Antibody Fv variants against ribosomal protein bS6

The surface covered by this antibody Fv was a sheet of strands, with its adjoining loops, on the small ribosomal subunit protein bS6 from Lentisphaerota. It combined nonpolar side chains with charged groups and stretches of backbone available for hydrogen bonding. Every statement about binding here rests on a prediction for the interface, and both structures and outcomes were computed rather than measured.

Target sequence: MKKYEAVFILDIRRTDDEGAAFCKEFSELIASLGGTLESTTPMGRRQFTYEIDKRKAGIYFDFVFELETAKVKDIKEKYKLDERILRNLIVIYDRPAATENAPVALNME

Starting Fv: VH: QVQLVQSGAEVKKPGASVKVSCKASGYKIENYAMNWMRQAPGQGLEWMGWISQFFDMQTYADKFQGRVTFTLDTSISTAYMELSRLRSDDTAVYYCARKLGPALIGPLEYWGQGTLVTVSS VL: DVVMTQSPLSLPVTLGQPASISCRSSQSVLNSNGKNYLHWYLQKPGQSPQLLIYLASNRYSGVPDRFSGSGSGTDFTLKISRVEAEDVGVYYCMQDLHSPTTFGQGTKLEIK

Predicted complex (target, then binder):
């Protein structure tokens, strides 16, 4: 089990509910893989810079979750051909010094 | 271990341009937004904007729109801020900084050491 | 633009005594995820700013537990329970929920 952070950019033209269905699906996927979704951060609609075509806008979400490292590829495979997803990024949630000198984690949930 | 190392101090005349570099190590700059701030002598911090390759976005504070350009060179892990048509009130220390994570909102965790730009006639 | 107002702007303190800094935002910085996007930084003399408190109340790694943050919505407080010599510098609050990102004017903490 490791902690991960993922950012997803949804296609605004294929998303008519501000991403609600996608967030529910992602939560269910993490649970089905034996993981735990710790947070969801909506970042709203945003336009890409330097594009002539306004269709390069998206709806952005950040997720923090715990999952077995071997299962991270299953997330990538799940969404590989999903037309709702413009881009995604998954990184290890890297805060290594916090545990030893940890502040009180009052609202980090 | 994340580190941001900026280019050295510069002295410029009014009307010139300056390009400040910010070399990142310990992470992939294409995955995180790079923020730019400045601080005039004896003054507070002022946010100038950010650039992100992953989000394919750049945002500039209104007061700098049209005079500032952010770029990235991911092959050498370096971000750039170029400010044109310099005025004496552009004299400041310029900082690059990276967010705590890949999200666009959240605290600025790592800061460069600052680059003093002096604009004098 | 969200205006961040700090009080006081100058804070002389006797070593070992408590200190308190207020930050008020002109708009709520509480996101729909229930978190306040308000952060505190310390800029020691001659140094870059360093992160102290994030999301109103979380201490960053390596920050002593004499520092605490509180508040929600528009009113926030940074407290130092016992000021030490190394705490000298300028303290800034920052919000980044709303674009553009904005900072308070700064609070200069000095030892009397």

Residues are numbered sequentially along each chain, not by an antibody convention. At the start, CDR-H2 lay against target residues including Val7, Phe48, Tyr60 and Leu89, while CDR-H3 reached Glu5, Thr41, Asp62 and Arg95. Each round tested one or more replacements on the template, meaning the best design up to that point.

Round 1. VH p.Gly101Val / VL p.Tyr60Leu changed a CDR-H3 glycine that grazed target Glu5 and Arg95, and a CDR-L2 tyrosine with no consistent target contact. Predicted binding was reduced, and the template was kept. The variant could not be placed reliably on the target. A branched valine may have restricted a loop that needed glycine's flexibility, but the effects of the two replacements could not be separated.

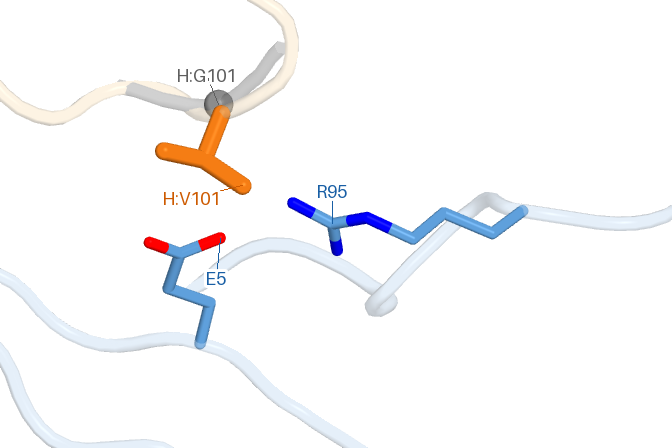
VH p.Gly101Val is shown near target Glu5 and Arg95, with the old residue in gray, the new one in orange and target residues in blue. Here and below, any dashes link polar atoms that lie close in one sampled model; some don't hold up in repeat predictions, and the text doesn't count them.

Round 2. VL p.Lys35Asn shortened and neutralized a CDR-L1 side chain that only brushed target Ser39. Predicted affinity was lower, so lysine stayed. No dependable model of the complex emerged, and so marginal a contact did not explain the loss.

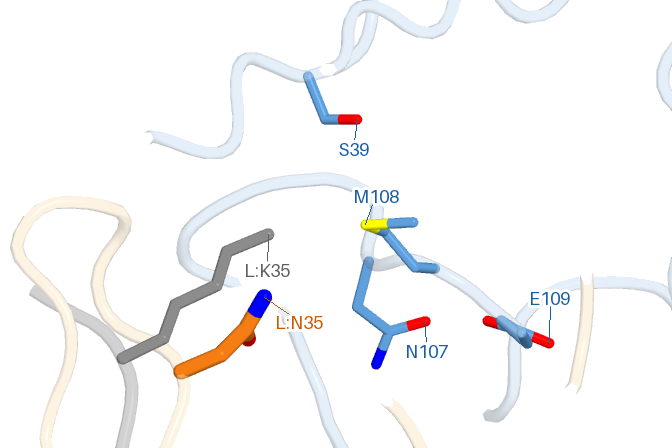
VL p.Lys35Asn is shown with target Ser39, Asn107, Met108 and Glu109.

Round 3. VH p.Gln58Met/p.Pro102Ala altered CDR-H2 and CDR-H3 together. The backbone of Gln58 had hydrogen-bonded to target Thr49, and Pro102 had rested against target Glu5, Val7 and Val91. Predicted binding was greatly improved, and this variant became the template. The Fv shifted, with Met58 keeping the bond to Thr49 and settling against target Tyr50, while the backbone of Ala102 bonded to Glu5. Methionine offers a nonpolar surface to an aromatic ring, and replacing proline frees a backbone NH that can donate to a carboxylate. Either or both could have accounted for the gain.

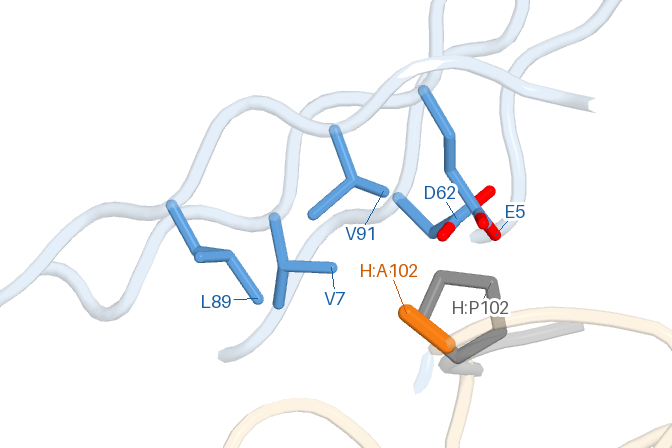
VH p.Pro102Ala is shown with target Glu5, Val7, Asp62, Leu89 and Val91.

Round 4. VH p.Ala102Ser added a hydroxyl to the residue whose backbone bonded to target Glu5. Predicted affinity was far lower, and alanine was retained. Serine kept that bond and added another to Glu5, but the Fv moved, separating VH Asn31 from target Val91 and VH Ala103 from target Met43. The extra bond probably could not repay the lost packing and the cost of placing a hydroxyl near the target's valines.

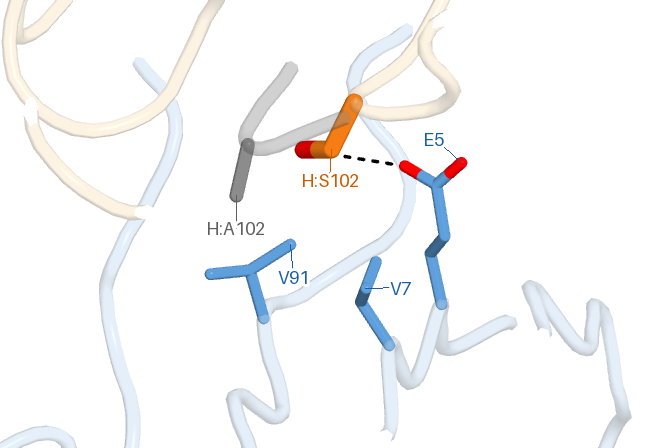
VH p.Ala102Ser is shown with target Glu5, Val7 and Val91.

Round 5. VH p.Glu109Leu removed a negative charge from the base of CDR-H3, where glutamate had made glancing contact with target Arg95. Predicted affinity was higher, and the replacement was carried forward. Leucine itself only skimmed target Met108, but the complex rearranged. VH Phe54 gained contact with target Ile9, VH Met57 met target Arg46, and VH Asp56 formed a backbone-to-backbone bond with target Thr49. Meanwhile VH Phe55, Met57 and Leu104 lost contact with target Ile9, Phe48 and Tyr60, respectively. The benefit may therefore have been indirect, arising from how the loops were seated.

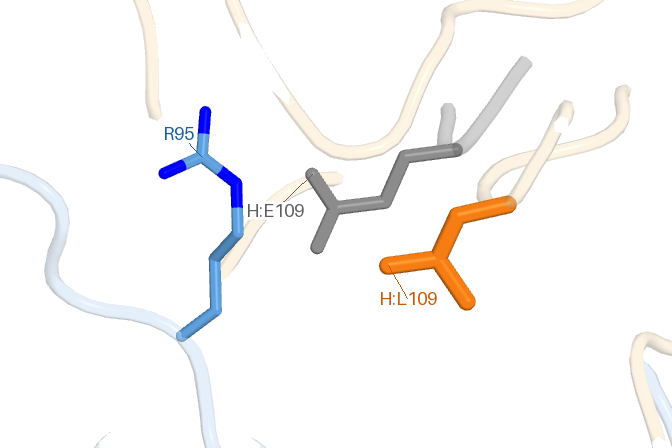
VH p.Glu109Leu is shown with target Arg95.

Round 6. VH p.Met57Ser put a small polar residue where methionine had leaned on target Arg46. Predicted binding was essentially unchanged, and the template stood. In a shifted complex, serine hydrogen-bonded to the backbone of target Gln47, and VH Phe55 regained target Ile9. These contacts seemed to offset the loss of the methionine.

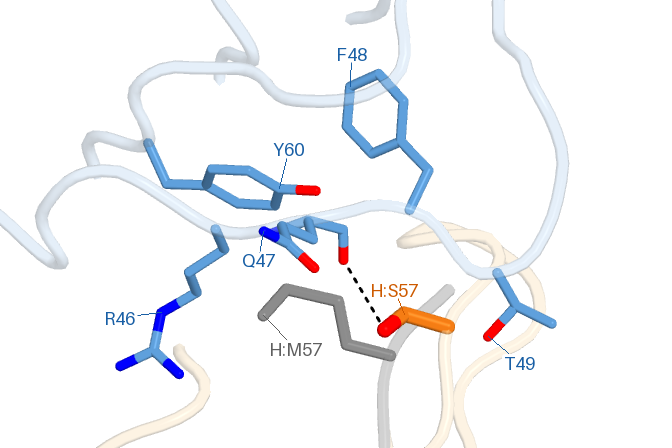
VH p.Met57Ser is shown with target Arg46, Gln47, Phe48, Thr49 and Tyr60.

Round 7. VH p.Phe55Glu exchanged a CDR-H2 ring lying against target Val7, Met43 and Tyr60 for a carboxylate. Predicted affinity was about the same, and the replacement was not adopted. Glutamate found no stable partner, and the Fv moved. VH Gln53 reached target Leu89, VH Met57 reached target Ile9, and VH Asp56 formed a salt bridge with target Arg87. In exchange, VH Asn31 left Leu89, and VH Phe54 lost its contact with Val7 and its backbone bond to Arg87. The ring at position 55 was apparently dispensable when its neighbors could rearrange.

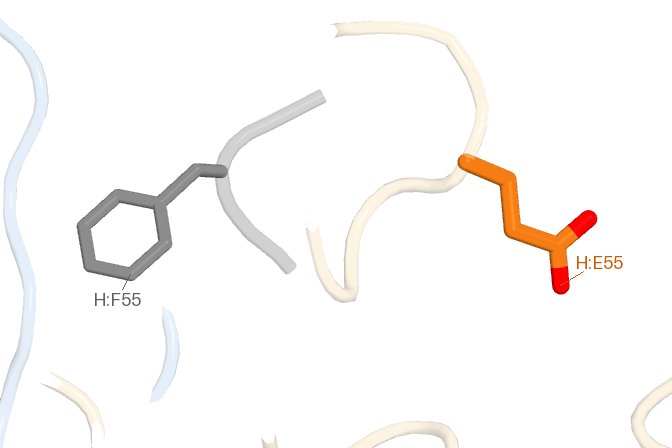
VH p.Phe55Glu is shown with the old binder laid onto the new pose and no target residue near enough to draw.

Round 8. VH p.Phe55Met replaced the same ring, still against target Val7, Met43 and Tyr60, with a flexible nonpolar chain. This left predicted binding roughly unchanged, and the template was kept. Methionine touched only Tyr60, suggesting that the ring's other contacts had brought little net benefit.

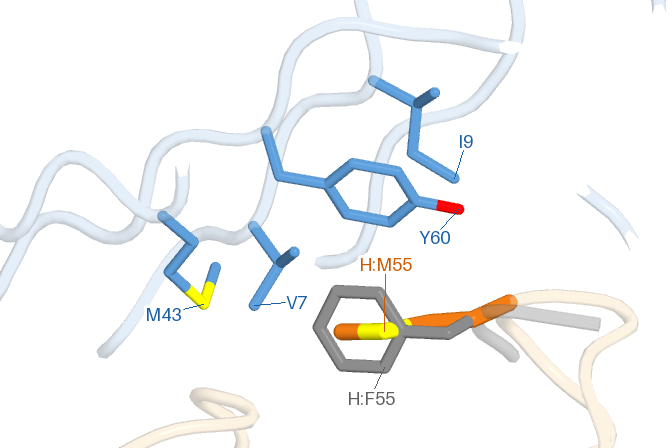
VH p.Phe55Met is shown with target Val7, Ile9, Met43 and Tyr60.

Round 9. VH p.Leu100Gln/p.Ile105Lys made two CDR-H3 positions polar. Leu100 had lain along target Arg95, and Ile105 had covered target Thr41 and Met43. Predicted binding was sharply reduced, and neither replacement was retained. Gln100 bonded to the backbone of target Asp94, whereas Lys105 made no lasting contact. As the Fv shifted, VH Tyr32 and Asp56 gained contacts, but VH Met58, VH Ala103 and VL Asn31 lost theirs with target Thr49, Met43 and Pro42, respectively. Loss of nonpolar cover over Met43 was a plausible cause, although neither replacement was tested alone.

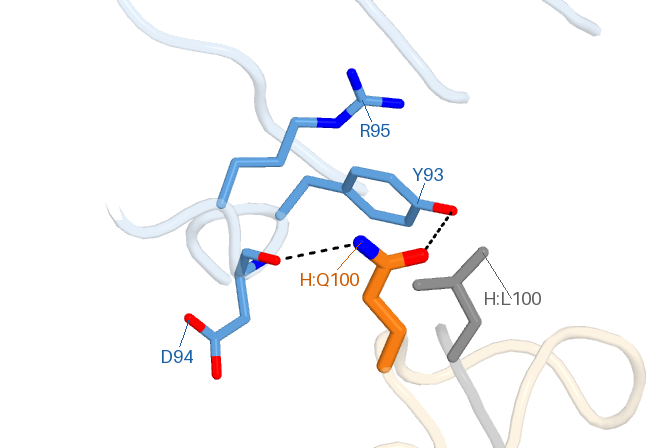
VH p.Leu100Gln is shown with target Tyr93, Asp94 and Arg95.

Round 10. VL p.Ser32Tyr enlarged a CDR-L1 residue that had just reached target Pro42. The variant had lower predicted affinity and was set aside. Tyrosine did pack against Pro42, ordinarily a favorable pairing, so the contacts left this result unexplained.

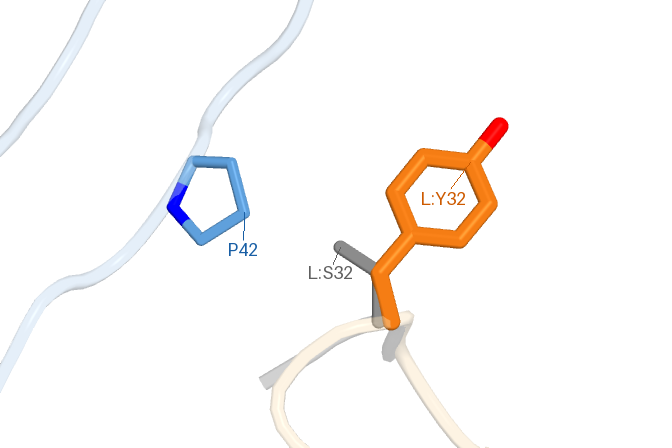
VL p.Ser32Tyr is shown with target Pro42.

Round 11. VH p.Tyr32Ile replaced a CDR-H1 ring in light contact with target Val91 and Ile92. Predicted binding was reduced, and tyrosine remained. Isoleucine had no persistent target contact, although VH Met57 picked up target Tyr60. The tyrosine may have supplied useful reach or supported the neighboring loops.

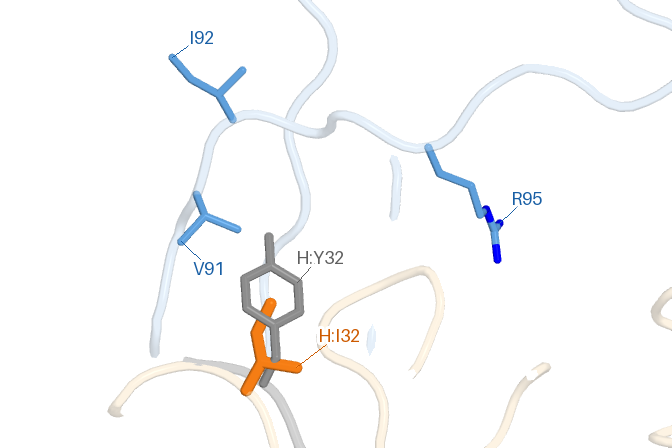
VH p.Tyr32Ile is shown with target Val91, Ile92 and Arg95.

Round 12. VH p.Asp56Gly removed the side chain of a residue that rested on target Tyr50 and paired with the backbone of target Thr49. With predicted binding effectively unchanged, the template stayed. Glycine preserved the backbone bond but lost Tyr50, while VH Met57 gained target Phe48. The main chain appeared to matter more here than the side chain.

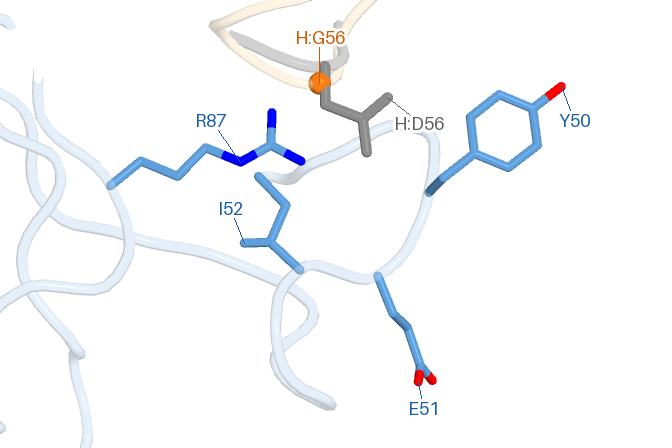
VH p.Asp56Gly is shown with target Tyr50, Glu51, Ile52 and Arg87.

Round 13. VH p.Phe55Ala left a methyl group in place of the side chain contacting target Val7, Met43 and Tyr60. Predicted affinity was much higher, making this the new template. The Fv shifted, and the backbone of Ala55 hydrogen-bonded to Tyr60. VH Asp56 gained packing against target Phe48 and a bond to the backbone of target Tyr50, and VH Leu104 regained Tyr60, although VH Ala103 left Met43. Since glutamate and methionine had been neutral here, small size was the likely advantage, perhaps letting CDR-H2 settle closer to the sheet.

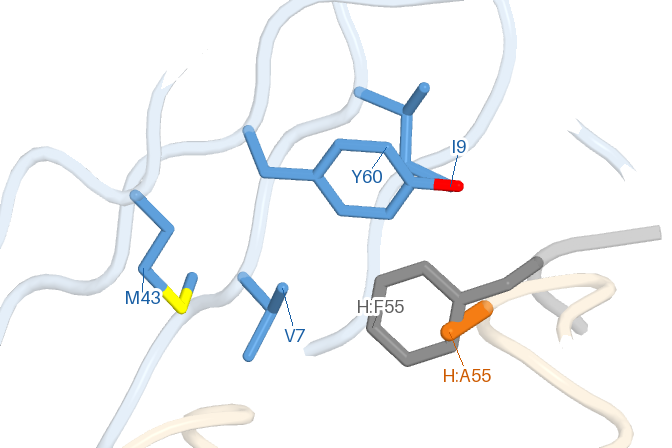
VH p.Phe55Ala is shown with target Val7, Ile9, Met43 and Tyr60.

Round 14. VH p.Phe54Arg introduced a positive charge where phenylalanine had contacted target Val7, Ile9, Arg87, Asn88 and Leu89, with its backbone bonded to Arg87. Predicted binding was greatly reduced, and phenylalanine was kept. The variant had no reliable modelled position on the target. Arginine probably suited this largely nonpolar patch poorly and may also have been repelled by Arg87.

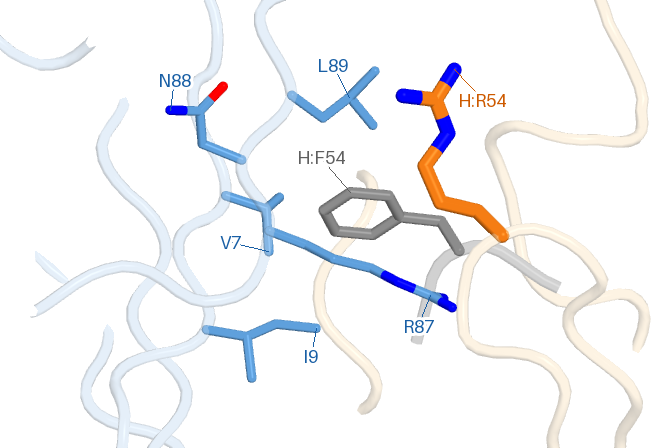
VH p.Phe54Arg is shown with target Val7, Ile9, Arg87, Asn88 and Leu89.

The best design overall came from round 13 and carried VH p.Phe55Ala/p.Gln58Met/p.Pro102Ala/p.Glu109Leu, with VL unaltered. Its predicted affinity was far higher than that of the starting Fv, and its interface was modelled with confidence.

Final Fv: VH: QVQLVQSGAEVKKPGASVKVSCKASGYKIENYAMNWMRQAPGQGLEWMGWISQFADMMTYADKFQGRVTFTLDTSISTAYMELSRLRSDDTAVYYCARKLGAALIGPLLYWGQGTLVTVSS VL: DVVMTQSPLSLPVTLGQPASISCRSSQSVLNSNGKNYLHWYLQKPGQSPQLLIYLASNRYSGVPDRFSGSGSGTDFTLKISRVEAEDVGVYYCMQDLHSPTTFGQGTKLEIK

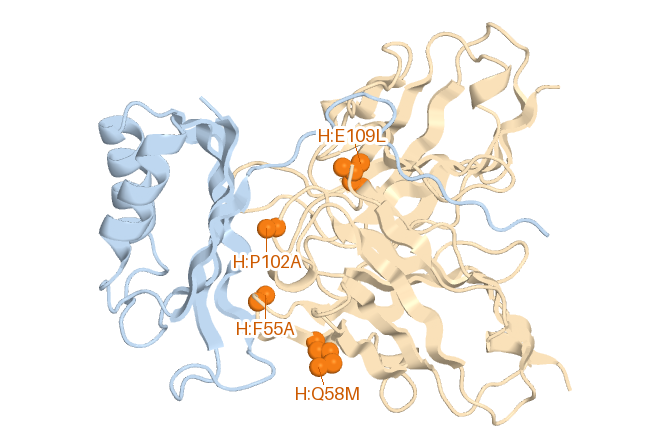
The final complex is shown with the target in pale blue, the Fv in pale orange and the side chains that differ from the start as orange spheres.

Taken together, the predictions favored a binder that combined nonpolar packing with backbone hydrogen bonds. In CDR-H2, that meant an aromatic VH Phe54 over target Val7, Ile9 and Leu89, a small residue at VH 55 beside target Tyr60, and backbone bonds from VH 56 and 58 to target Thr49. Smaller side chains were tolerated at VH 56 and 57. Methionine at VH 58 and alanine at VH 102 were favored as a pair. In CDR-H3, the backbone of Ala102 and Ala103 engaged target Glu5, with Ala103 also bonding to Asp62, while the nonpolar Leu104 and Ile105 covered target Met43. Leucine was preferred to glutamate at VH 109, where it finally lay against target Pro96.

The predictions argued against arginine at VH 54, serine at VH 102 and making VH 100 and 105 polar together. They also favored leaving VH Tyr32, VL Ser32 and VL Lys35 in place, despite their light contacts. An added hydrogen bond or a larger side chain was no guarantee of higher predicted affinity, which seemed to depend more on how the loops as a whole fitted the sheet.